Side-chain variants of a minibinder against a bacterial NAD(P)H-dependent oxidoreductase

Target oxidoreductase: MARKQPLIVGIGGTLAQNSSTARLLKHALDKCEEAGAQTRLFTANALELPFYAPGRELASSAASTLVAAMREADAIILSSPGYHGSISGLIKNALDYTEEMAEDSRPYFDGLPVGLIAAGSGWQGANTTVAALRSIVHALRGWPTPLAIALNSRQPLFDAEGQLVATQVDEQIRAMAGQITHFLERARPPVAA

Starting binder: HYSREELIDMLFVLIQQLNNLIFELNEAKDEGGEEAEKRIAELKKEIEVVYAQADEVFDMLAQ

All structures and binding outcomes here are predictions drawn from modelled interfaces, not measurements.

1. The first round mutates the binder from F to W at position 23 and D to K at position 55, and the variant ranks far worse than the start. Binder F23 lies against target W123, Q124 and N127, while D55 grazes target P146 and Q179. The variant cannot be placed reliably, and the effects of the larger ring and the reversed charge cannot be separated. The start remains the working design.

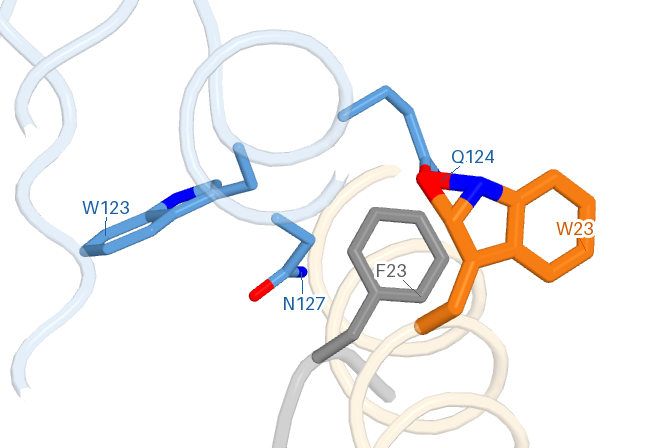
F to W at position 23 beside target W123, Q124 and N127, with the old side chain gray, the new one orange and target residues blue. These views use one predicted model apiece and draw its polar contacts as dashes; only those that persist from model to model count as bonds in the text.

2. With N to W at position 26, the design is expected to be a far weaker binder. Binder N26 rests on target W123, but the mutant has no dependable binding mode. An indole may be too bulky for the space beside the target's own tryptophan.

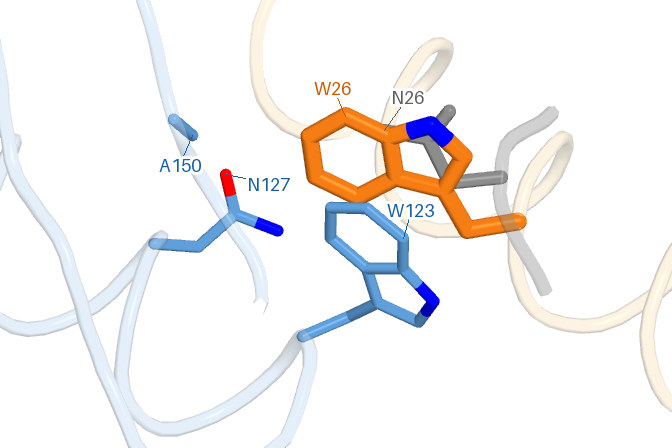
N to W at position 26, with target W123, N127 and A150.

3. Pairing N to Y at position 20 with D to H at position 30 gives a much poorer predicted binder. Binder N20 has no consistent partner, whereas D30 hydrogen-bonds to target W123 and Q155. Removing that carboxylate is a plausible cause, but the variant's placement is uncertain and the tyrosine may also contribute.

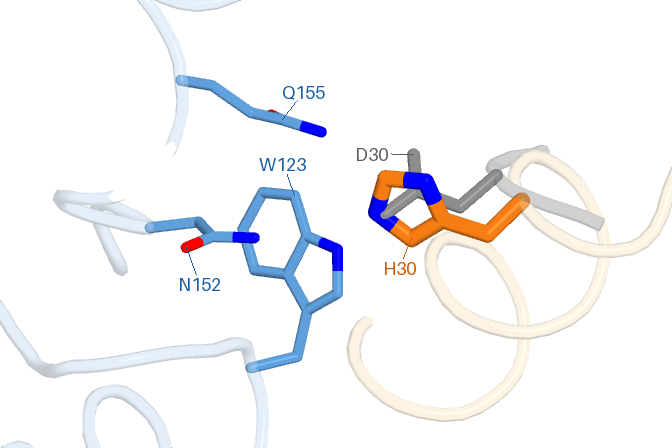
D to H at position 30, overlaid on the earlier design's pose, with target W123, N152 and Q155.

4. Mutating L to R at position 18 ranks far worse. Binder L18 only brushes target P146, yet the arginine variant finds no convincing fit. So light a contact explains little, although a long, charged side chain could be hard to accommodate beside this nonpolar patch.

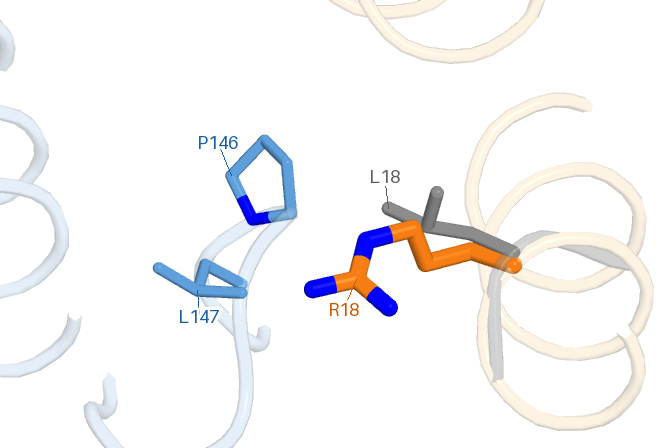
L to R at position 18, overlaid on the earlier design's pose, with target P146 and L147.

5. Combining I to S at position 8 with D to M at position 55 greatly improves the modelled interface. Binder I8 leans on target W143, and S8 hydrogen-bonds to it instead. Where D55 hardly reaches target P146 and Q179, M55 settles against both, plausibly because a flexible, nonpolar chain suits the proline ring better than a carboxylate does. Elsewhere, binder D9, L11 and F12 gain contacts with target H138, W143 and S135, respectively, while binder F12, I15 and D30 lose those with target P144, P146 and Q155. Neither mutation can be credited alone, and both enter the working design.

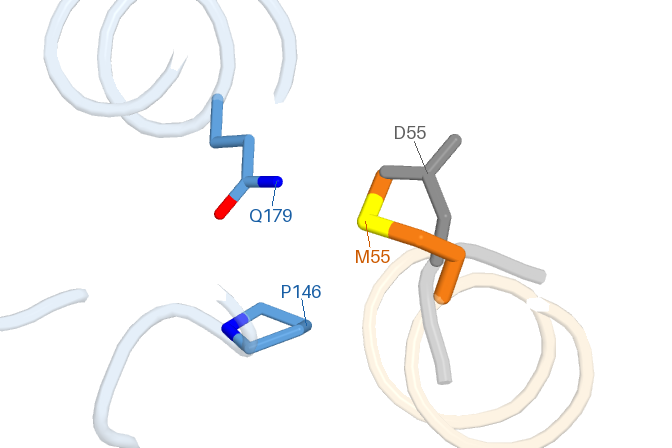
D to M at position 55, with target P146 and Q179.

6. After A to W at position 54, the design ranks far below the new working design. Binder A54 sits directly against target P146, and the mutant cannot be positioned with confidence. A space that suits a methyl group probably cannot hold an indole.

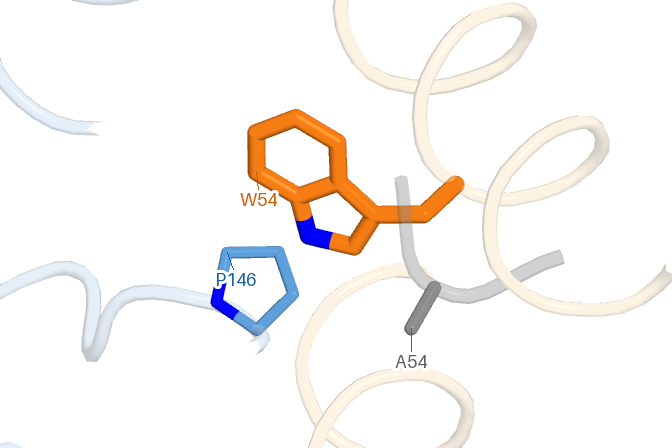
A to W at position 54, with target P146.

7. Changing A to V at position 62 leaves the ranking about level, and the mutation is not kept. Both binder residues contact target F183 and R186. Valine touches target A187 where alanine makes a backbone-to-backbone hydrogen bond, and binder S8 loses its bond to target W143. The site appears to tolerate a little more bulk without rewarding it.

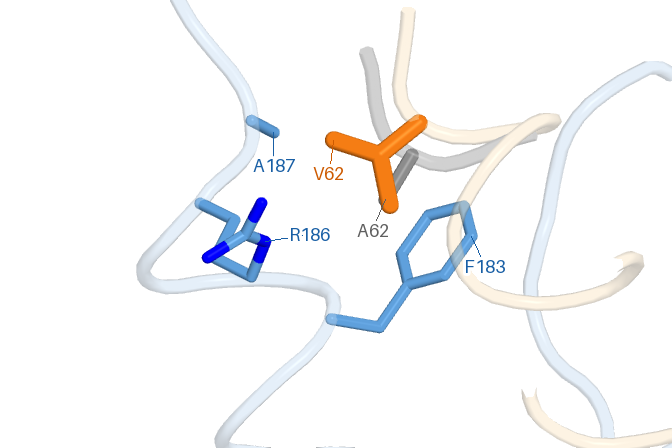
A to V at position 62, with target F183, R186 and A187.

8. The I to K mutation at position 15 yields a far weaker predicted binder. Binder I15 nestles against target R134 and P144, and its backbone hydrogen-bonds to that arginine. No reliable complex emerges with lysine, which would presumably disrupt nonpolar packing and bring like charges together.

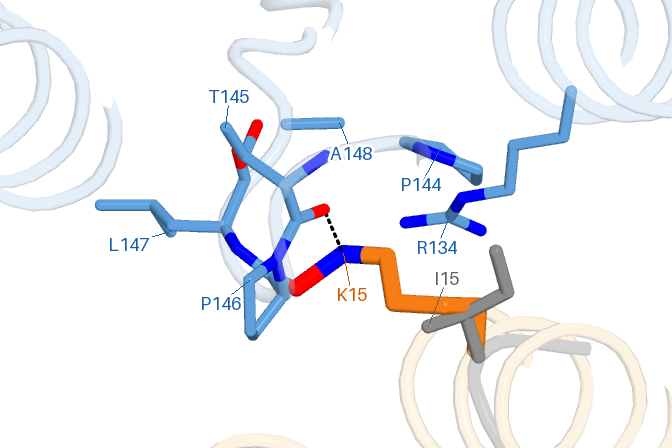
I to K at position 15, with target R134 and P144 through A148.

9. With F to W at position 58, the design ranks about the same. Binder F58 occupies a broad site formed by target P113, W143, T145, P146, Q179 and F183. Tryptophan retains these partners, reaches target P144 and hydrogen-bonds to the backbone of target Q179. Either aromatic ring seems to suffice, and the working design keeps phenylalanine.

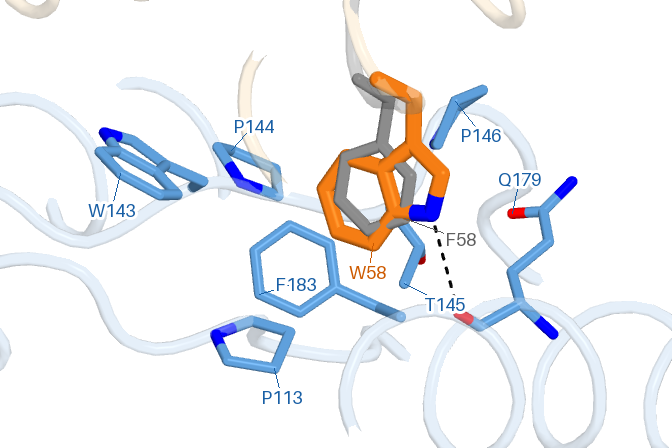
F to W at position 58, with target P113, W143 through P146, Q179 and F183.

10. Mutating N to D at position 19 produces a better predicted binder. Binder N19 hydrogen-bonds to target N127 and touches target V130, whereas D19 forms a salt bridge with target R134. Binder I15 loses its backbone bond to that arginine, and binder D30 regains its bond to target Q155. Charge pairing probably outweighs the lost neutral contacts, and D19 joins the working design.

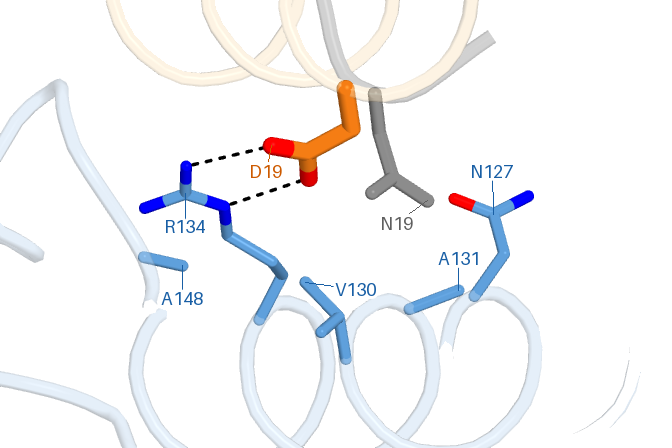
N to D at position 19, with target N127, V130, A131, R134 and A148.

11. This round combines D to N at position 19 with F to L at position 23, and the ranking holds roughly steady. Binder N19 gives up the salt bridge and returns to target N127 and V130, while L23 covers target W123, Q124 and N127 as F23 does. Binder I15 recovers its bond to target R134 and Q16 meets target A131, but binder E27 and D30 part from target W123 and Q155, respectively. Leucine may offset the reversion, though it is not tested alone. Neither mutation is carried forward.

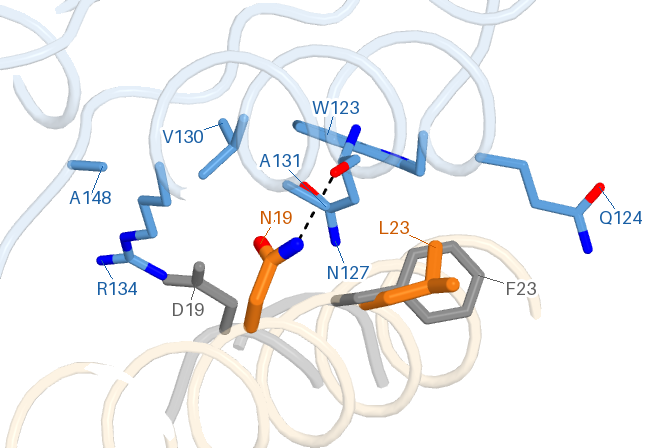
D to N at position 19 and F to L at position 23, with target residues including W123, N127 and R134.

12. With A to M at position 54 and D to L at position 59, the modelled interface deteriorates sharply. The new residues keep their respective partners, target P146 and R186. Along the binder's first helix, however, F23 leaves target W123 and N127, and N26 also leaves W123, although contacts form with target Q124, N127 and A131. Extra bulk at position 54 could shift the binder, consistent with round 6, but the loss of a negative charge beside target R186 may also matter.

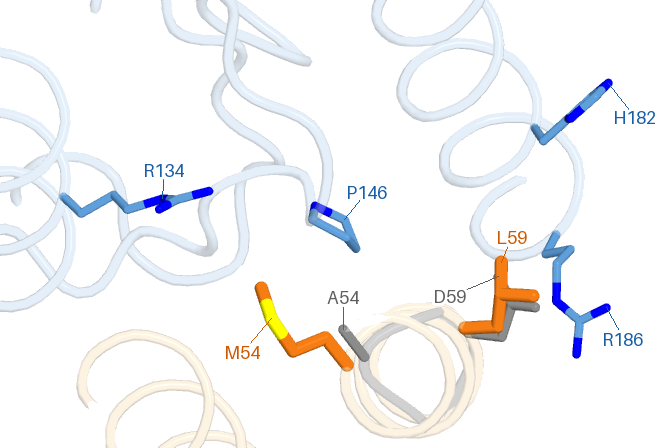
A to M at position 54 and D to L at position 59, with target R134, P146, H182 and R186.

13. The F to I mutation at position 58 ranks worse. Of the broad site that binder F58 fills, isoleucine reaches only target P146 and F183. Binder L11, M55 and A62 also lose touch with target W143, Q179 and F183, respectively. Gains elsewhere, including a salt bridge from binder D59 to target R186, do not compensate. Together with round 9, this suggests that the site needs a large, flat ring.

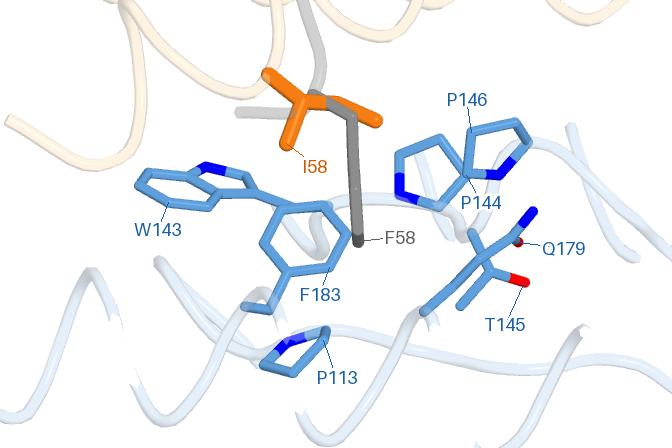
F to I at position 58, with target P113, W143 through P146, Q179 and F183.

14. Changing E to I at position 27 makes little difference to predicted binding, so glutamate stays. Both side chains lie against target W123, which suggests that this contact relies on their carbon atoms more than on charge.

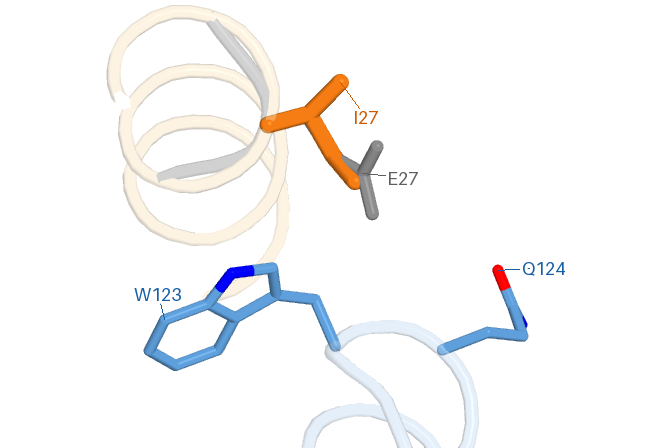
E to I at position 27, with target W123 and Q124.

15. Together, F to N at position 12 and F to Y at position 23 rank about level with the working design and are not retained. Binder F12 covers target R134, S135 and H138, whereas N12 only skims H138, and binder L11 loses target W143. Binder Y23 preserves the contacts of F23. The contacts do not explain why reduced packing costs so little: F12 may be dispensable, or tyrosine may compensate.

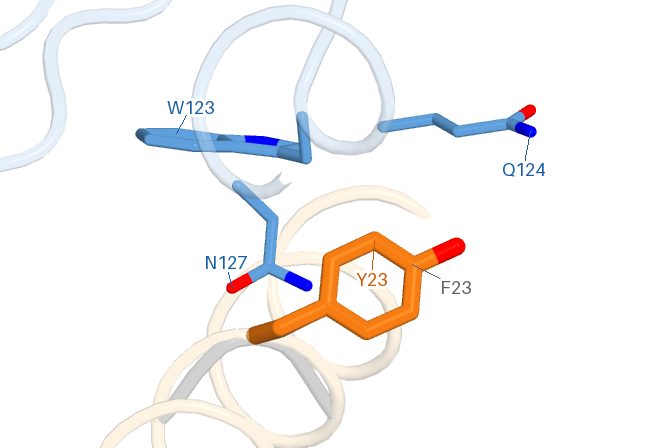
F to Y at position 23, with target W123, Q124 and N127.

The best variant is the working design from round 10, carrying I to S at position 8, N to D at position 19 and D to M at position 55. It ranks far better than the start, and its interface is predicted with confidence.

Final binder: HYSREELSDMLFVLIQQLDNLIFELNEAKDEGGEEAEKRIAELKKEIEVVYAQAMEVFDMLAQ

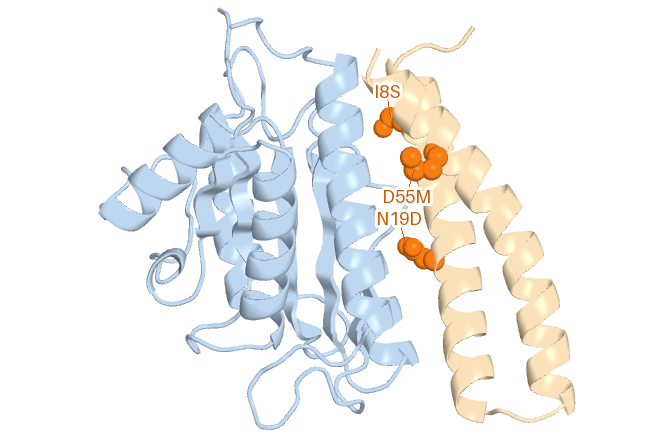
The whole final complex, with the target pale blue, the binder pale orange and side chains that differ from the start as orange spheres.

On the binder's second helix, the predictions favor an aromatic F or W at position 58, in the site around target W143, P146 and F183, with a small alanine at position 54. Methionine at position 55 is favored, though only tested alongside serine at position 8. On the first helix, they favor nonpolar residues at positions 15 and 18, aspartate at position 19 to pair with target R134, and continued contact with target W123 through positions 23, 26 and 30. Positions 27 and 62 allow some variation, and position 23 accepts L or Y in the combinations tried. The predictions argue against positive charge at positions 15 and 18, tryptophan at positions 26 and 54, and replacing the ring at position 58 with a smaller aliphatic side chain.